# Shaping a minibinder against a DinB family protein

A loop phenylalanine, the second of an adjacent pair, stands out at this site on a DinB family protein from Pseudomonadota. The binder is an 88-residue miniprotein that faces the site with two helices.

Target sequence: MITAEYARQMTRYTRWQNTSLLTAADGLTDQARRQDRGAFFGSIAATLNHLLWGDRLWLCRLTGADMPNVGSLTASATEILEWDSYKSARATCDADLTTWAEALTDEDTSGDVHWHSFAMNRAFVTPRDIAIIHLFNHGTHHRGQVHAMLTAAGAKPDDTDLPFMPVV

Starting binder: NHYLSPEEQEEAVEKKVAKLDKKIEKLDKKAEKLEEKADKRMAKNYGPGGKGSYADMMKDVQKTMKKLRPIKAQIRDLMMERSGAYSQ

The predicted pose of the binder on its target:
Amino acid sequence: MITAEYARQMTRYTRWQNTSLLTAADGLTDQARRQDRGAFFGSIAATLNHLLWGDRLWLCRLTGADMPNVGSLTASATEILEWDSYKSARATCDADLTTWAEALTDEDTSGDVHWHSFAMNRAFVTPRDIAIIHLFNHGTHHRGQVHAMLTAAGAKPDDTDLPFMPVV
Amino acid sequence: NHYLSPEEQEEAVEKKVAKLDKKIEKLDKKAEKLEEKADKRMAKNYGPGGKGSYADMMKDVQKTMKKLRPIKAQIRDLMMERSGAYSQ
């Protein structure tokens, strides 16, 4: 059980962390961002792509909007190969996430989400609070992978601890 | 080496870009075939009537991504080369 304020707080955290990671990644060469570092999706760029893909997909499922034109799960990690295009798409998605979270009511955090998995070609029903938690958990999980790769590459992302998130 | 005219320089860049676009198109089609085969396999194995678990599906995804990775890397390298053809 969660509140709409939970989703707003986690959206602010998501944007802070995305900004932190993209700023650190922007300081690397394109080659360094694409280097296979042994992560599940291989590289910084691939992991960031998969994260964006998941955010766009789950936000669509949560809002009931028409499915965006996103690729399949197998293509998720390489959907946007050009770095400036990726940064633009990430910024758009973060703005959409903010719009969703600011409009959310406590009532909107209950009930069920009916969704389709194209990978499994199956319909699912998921509690809405679990789907919201999953969006943020999935994000934190993959940002953790990116953070580890960035520090190994010598980049310096911001702190990650939610209690120390900058006000404003 | 002697200087090319502005028209000859522009023509040389256009030929280089056209050659790079052809290579990218071939690699894009190769990647699309792999993705399409993987999508069909996933629907068969992990969809209705399929016997595979979610864990099996994620291993299959990772295997497919490992095959795609060098192709996508080549595409990105060619995209950088294409962009650099307009720089001086």

All structures and outcomes here are computed predictions, untested by experiment. Each mutant carries one or more swaps in the binder and is compared with the parent, the best design so far.

## The aromatic loop and its surroundings

Problem: What happens when helix 2 takes Tyr54→Phe, Met65→Ser, Lys72→Tyr and Ala73→Thr?

Solution: The modelled interface deteriorates sharply. In the parent, Met65 rests on the target's Phe41 and Lys72 on its Thr78. Serine may be too small to cover that ring, but the mutant cannot be placed reliably, and any of the four swaps could be responsible.

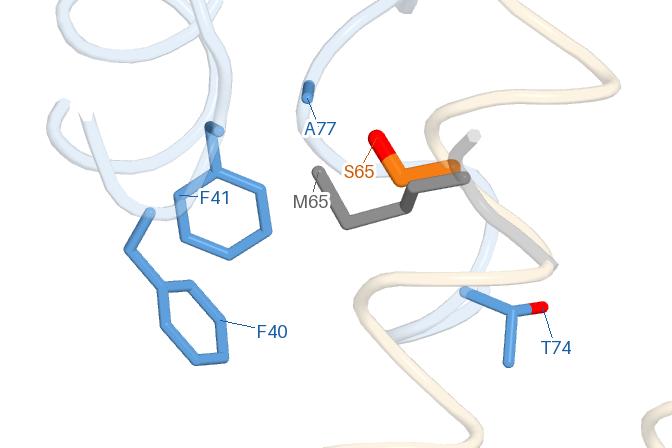
Met65→Ser near target Phe40, Phe41, Thr74 and Ala77, with the old side chain gray, the new one orange and target residues blue. The close-ups each come from a single predicted structure, whose polar contacts are dashed; the description keeps to bonds found in a majority of the models.

Problem: How does Ala38→Leu, in helix 1, fare?

Solution: It is predicted to impair binding. The alanine only grazes target Thr74, and the mutant has no dependable pose. A light contact need not mean spare room, and leucine may crowd this spot.

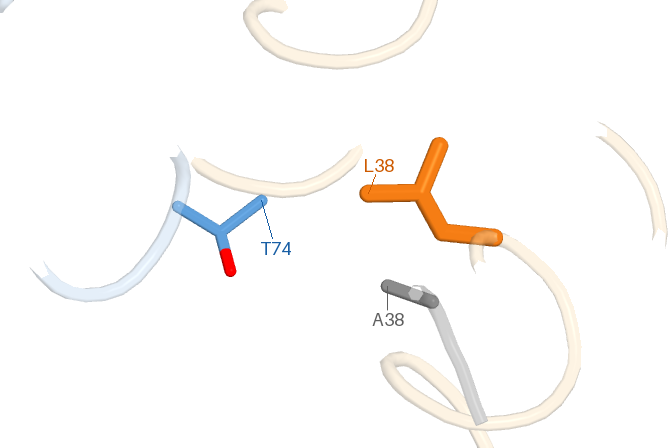
Ala38→Leu beside target Thr74.

## The charged patch

Problem: What follows from Lys72→Tyr, Asp77→Glu, Met79→Arg and Met80→Leu in helix 2?

Solution: Predicted binding is greatly diminished, and the binder's placement becomes uncertain. The parent's Asp77 forms a salt bridge with target Arg34, while its Lys72, Met79 and Met80 lie against the target's Thr78, Leu81/Glu82 and Asp30, respectively. With all these altered together, the cause stays open.

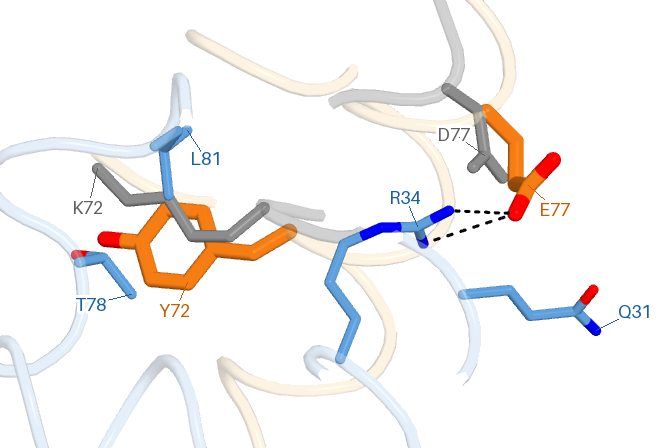
Lys72→Tyr and Asp77→Glu with target Gln31, Arg34, Thr78 and Leu81.

Problem: What does Met80→Tyr do alone?

Solution: The modelled interface holds about level, so the parent stays. Tyrosine keeps the packing against target Asp30 and adds a hydrogen bond to it. That bond may merely replace one the carboxylate would make with water.

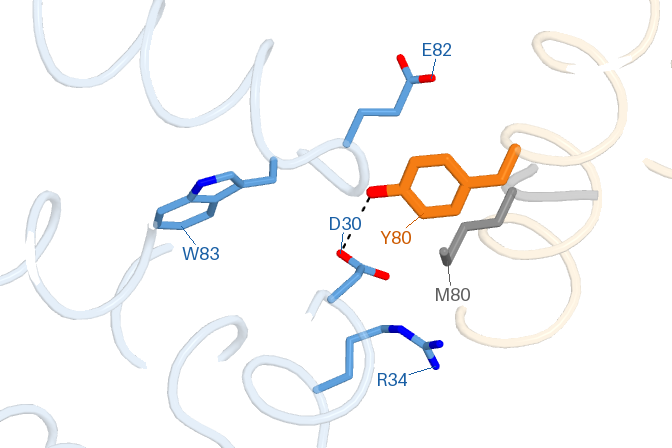
Met80→Tyr with target Asp30, Arg34, Glu82 and Trp83.

Problem: And Asp77→Ala, one turn back along the helix?

Solution: The modelled interface deteriorates. Alanine cannot make the salt bridge to target Arg34, and no convincing pose emerges. Since this swap stands alone, it suggests that an acid opposite that arginine is useful.

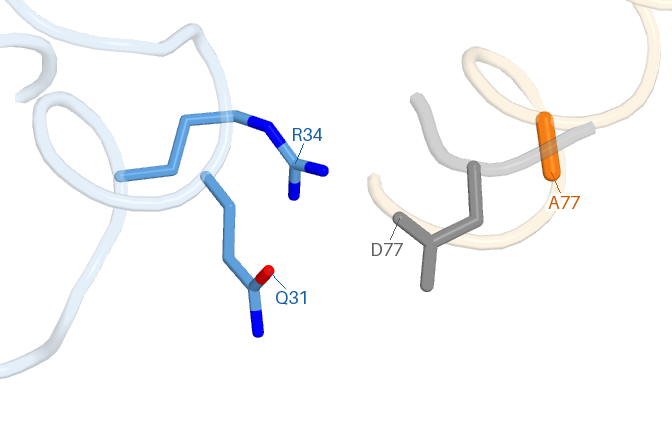
Asp77→Ala near target Gln31 and Arg34.

## The loops around target Phe40 and Thr74

Problem: What comes of Glu35→Trp in helix 1, Pro48→Asp in the connecting loop, and Gln62→Met and Met65→Ile in helix 2?

Solution: The set is predicted to impair binding severely. The original residues touch the target's Ala75, Arg122, Phe40 and Phe41, respectively. Methionine cannot reproduce the hydrogen bond from binder Gln62 to the target's Phe40 backbone, and tryptophan adds much bulk, but without a trustworthy pose these remain suspicions.

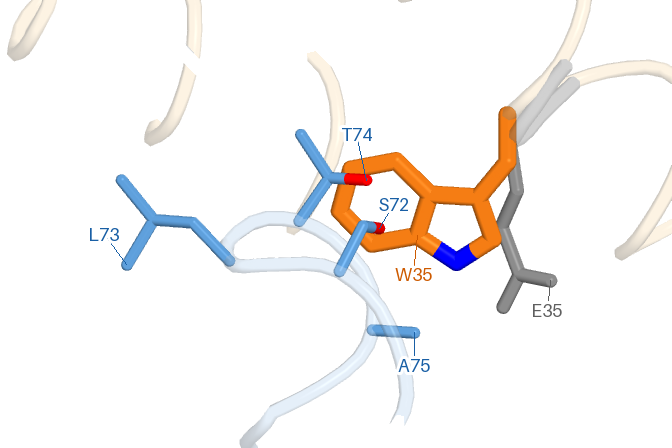
Glu35→Trp, laid onto the parent's pose, with target Ser72, Leu73, Thr74 and Ala75.

Problem: How does helix 2 respond to Met58→Lys, Gln62→Ala, Lys72→Arg and Tyr86→Phe?

Solution: Predicted binding diminishes steeply, with no clear docking arrangement. Binder Met58 and Gln62 both lean on target Phe40, so charging one and shortening the other may spoil that cover. The parent's Lys72 meets target Thr78, while its Tyr86 makes no lasting contact.

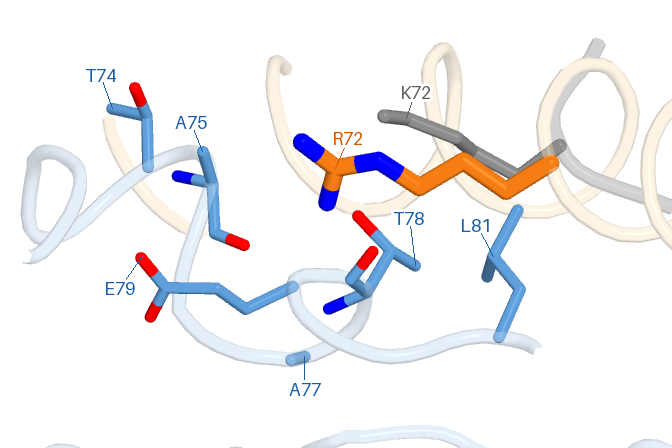
Lys72→Arg, laid onto the parent's pose, with target Thr74, Ala77, Thr78 and Leu81.

Problem: What is the effect of Gln62→Ala by itself?

Solution: This one swap is predicted to impair binding severely, leaving the pose unresolved. Glutamine both packs against target Phe40 and hydrogen-bonds to its backbone. Loops often leave backbone groups available to a partner, and alanine has neither the reach nor the amide to use them. This loss could be enough to explain the previous mutant.

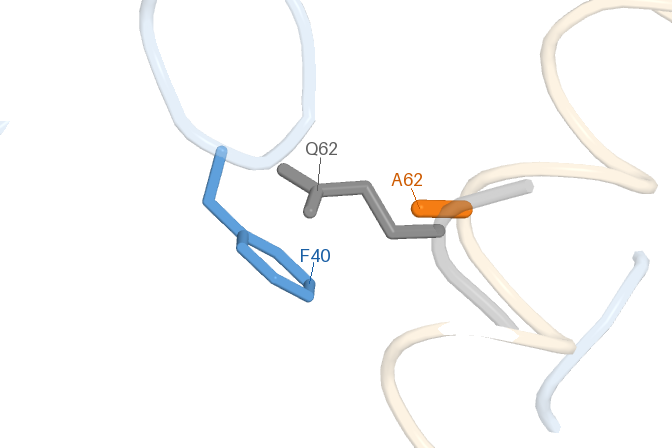
Gln62→Ala beside target Phe40.

Problem: Suppose the binder's loop takes Gly47→Asn and helix 2 takes Met58→Phe, Val61→Phe and Met65→Phe. What results?

Solution: Predicted binding is essentially unchanged, and the parent is retained. Binder Phe58 still meets target Phe40. Its Phe61 trades the target's Leu73 for Phe40, Phe41 and Thr74, and its Phe65 reaches target Ala77 as well as Phe41. Target Thr74 gains binder Glu35 but loses Thr64, and the new Asn47 finds no steady partner. The rings seem to rearrange the packing without net benefit.

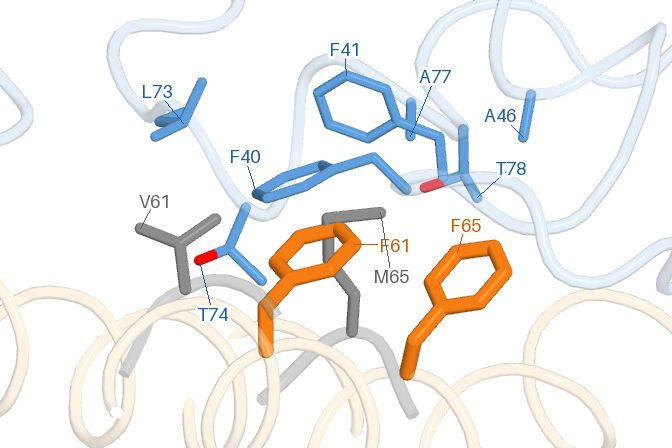
Val61→Phe and Met65→Phe among target Phe40, Phe41, Leu73, Thr74 and Ala77.

Problem: How does Met65→Tyr compare with the parent?

Solution: The modelled interface improves greatly, and this mutant becomes the parent. Where methionine packs only against target Phe41, tyrosine also reaches the target's Ala46, Ala77 and Thr78 and hydrogen-bonds to the Phe41 backbone. Binder Ala38 now settles on target Thr74, and binder Val61 on target Phe41.

The ring appears to bridge two target loops while its hydroxyl anchors it. The neutral result with phenylalanine fits a role for that hydroxyl, although three other swaps blur the comparison.

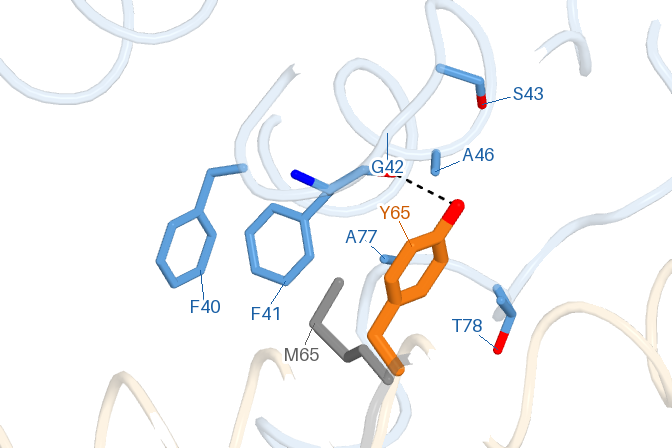
Met65→Tyr with target Phe41, Ala46, Ala77 and Thr78.

Problem: With Tyr65 in the binder, what does Glu35→Val do in helix 1?

Solution: It is predicted to boost binding and is carried forward. Both side chains rest on target Ala75, whose methyl group plausibly suits a compact nonpolar neighbor better than a charged one. Binder Pro48 loses its contact with target Asn121, and binder Met80 with target Asp30, so contacts alone do not explain the gain.

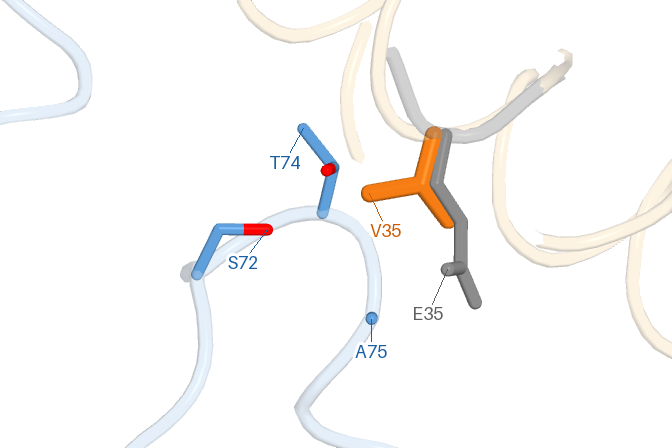
Glu35→Val near target Ser72, Thr74 and Ala75.

## Across the site, from target Arg34 to Met120

Problem: How does the binder fare with Gly47→Ser in its loop and Lys72→Leu, Ala73→Val and Arg76→Val in helix 2?

Solution: The modelled interface deteriorates markedly. Binder Val76 still touches the target's Arg34 and Leu81, but lacks arginine's salt bridge to Asp30, hydrogen bond to the Leu81 backbone and packing on Glu82. Binder Met42 also leaves target Thr74, while Leu72 and Val73 keep their predecessors' contacts. Gains such as a backbone hydrogen bond between binder Ser47 and target Met120 do not compensate. No single swap can be blamed.

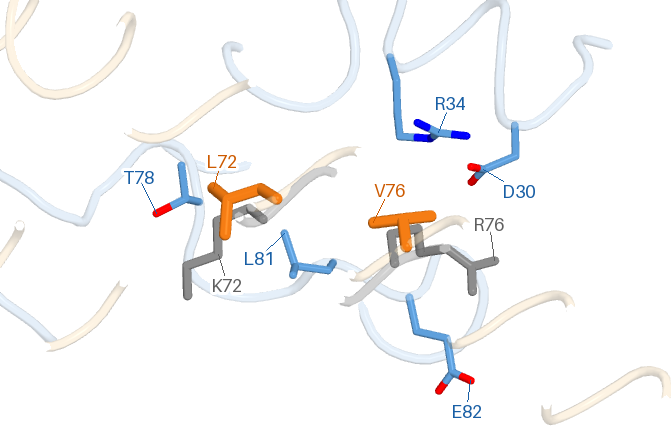
Arg76→Val and Lys72→Leu with target Asp30, Arg34, Thr78, Leu81 and Glu82.

Problem: What about Ala43→Glu in helix 1, with Gln62→Ala, Tyr65→Met and Arg69→Ala in helix 2?

Solution: Together they are predicted to diminish binding greatly. The hydrogen bonds to the backbones of target Phe40 and Phe41 vanish, as does binder Arg69's salt bridge to target Asp36. Packing on the target's Phe41 and Leu81 also thins. Binder Glu43 bonds to target Asn121, replacing alanine's backbone bond to target Ala119. The earlier single swaps make positions 62 and 65 the likeliest causes.

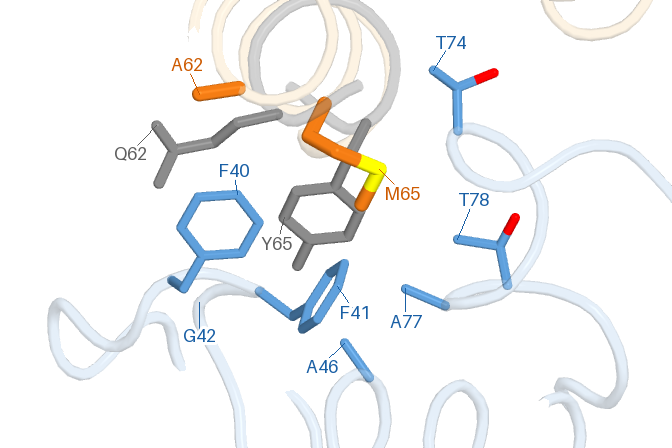
Tyr65→Met and Gln62→Ala with target Phe40, Phe41, Ala46, Thr74 and Ala77.

Problem: What does Tyr65→Pro do?

Solution: The modelled interface deteriorates drastically, and no credible pose remains. Proline lacks the aromatic ring and hydroxyl that engage target Phe41. Having no backbone NH, it probably also distorts helix 2.

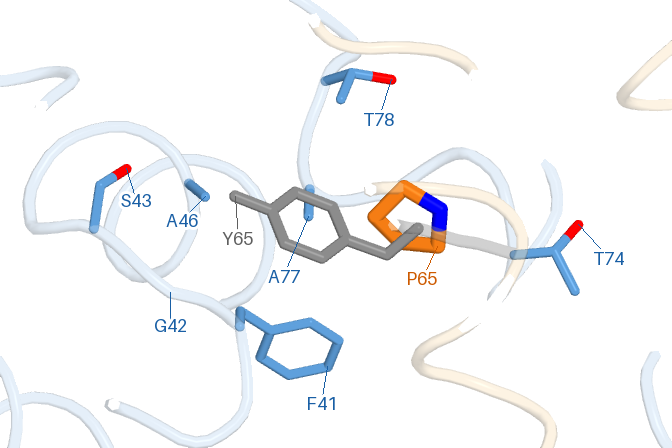
Tyr65→Pro with target Phe41, Ala46, Thr74, Ala77 and Thr78.

Problem: What results from Asp39→Gln, Met42→Leu and Ala43→Phe in helix 1, plus Val61→Phe in helix 2?

Solution: Predicted binding is heavily impaired. In the parent, Asp39 hydrogen-bonds to target Ser72 and Thr74, and Met42 covers that threonine. Binder Ala43 makes a backbone bond with target Ala119, and binder Val61 sits against target Phe41 and Leu73. Added bulk could disrupt this close fit, but the mutant's position is too uncertain to tell.

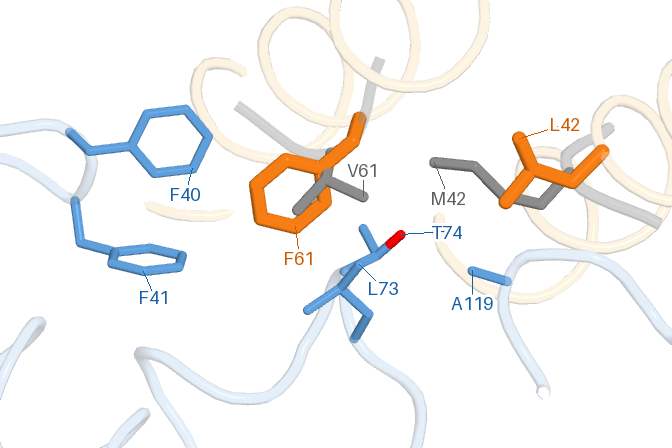
Val61→Phe and Met42→Leu among target Phe40, Phe41, Leu73, Thr74 and Ala119.

Problem: What follows from Pro48→Lys in the loop, with Ala73→Gly, Arg76→Ala and Met79→Leu in helix 2?

Solution: The combination is predicted to boost binding, and all four swaps are kept. Binder Leu79 contacts target Leu81 as well as Glu82, and binder Met80 returns to target Asp30. Binder Lys48 only brushes the target's Met120 and Arg122, and Gly73, like the alanine it replaces, hardly reaches target Arg34.

Binder Ala76 retains only the packing on target Arg34, so arginine's salt bridge is dispensable here, and its loss may not explain the earlier Val76 mutant either. Leucine against leucine is a plausible source of the gain, but no swap is isolated.

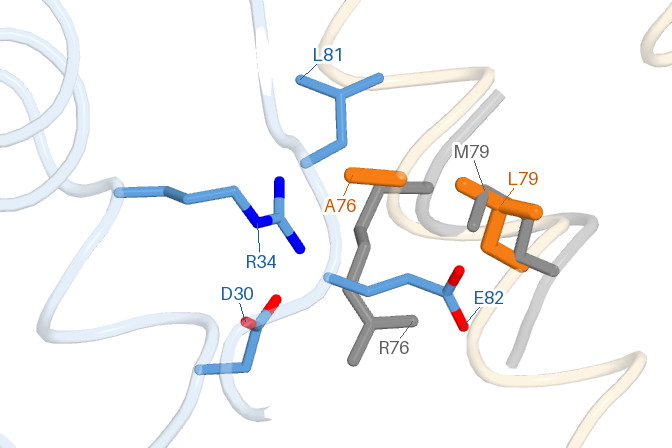
Arg76→Ala and Met79→Leu with target Asp30, Arg34, Leu81 and Glu82.

## The whole interface

This last mutant is the best design overall. It carries Glu35→Val, Pro48→Lys, Met65→Tyr, Ala73→Gly, Arg76→Ala and Met79→Leu. Its modelled interface improves greatly on the start and is predicted with confidence.

Final binder: NHYLSPEEQEEAVEKKVAKLDKKIEKLDKKAEKLVEKADKRMAKNYGKGGKGSYADMMKDVQKTYKKLRPIKGQIADLLMERSGAYSQ

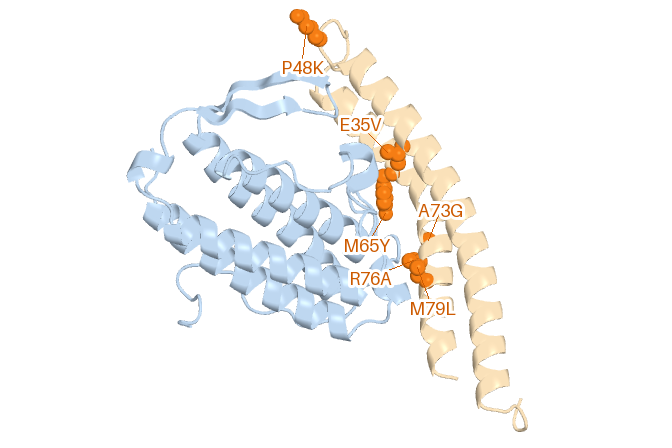
The final complex, with the target pale blue, the binder pale orange and side chains that differ from the start as orange spheres.

The predictions favor a binder that covers the target's two loop phenylalanines while hydrogen-bonding to their backbones, with Gln62 at target Phe40 and Tyr65 at target Phe41. The binder's nonpolar Met58 and Val61 complete that cover.

On helix 1, they favor compact side chains: Val35 against target Ala75 and Ala38 against target Thr74, beside the hydrogen bonds of binder Asp39. Farther along helix 2, they favor an acid at position 77 for target Arg34. Leucine at binder position 79, against target Leu81, is supported only as part of a group.

The predictions disfavor alanine at binder positions 62 and 77, leucine at 38 and proline at 65. Extra rings or hydrogen bonds bring no automatic benefit, and the clearest predicted gain comes where one side chain supplies both packing and a bond to the target's backbone.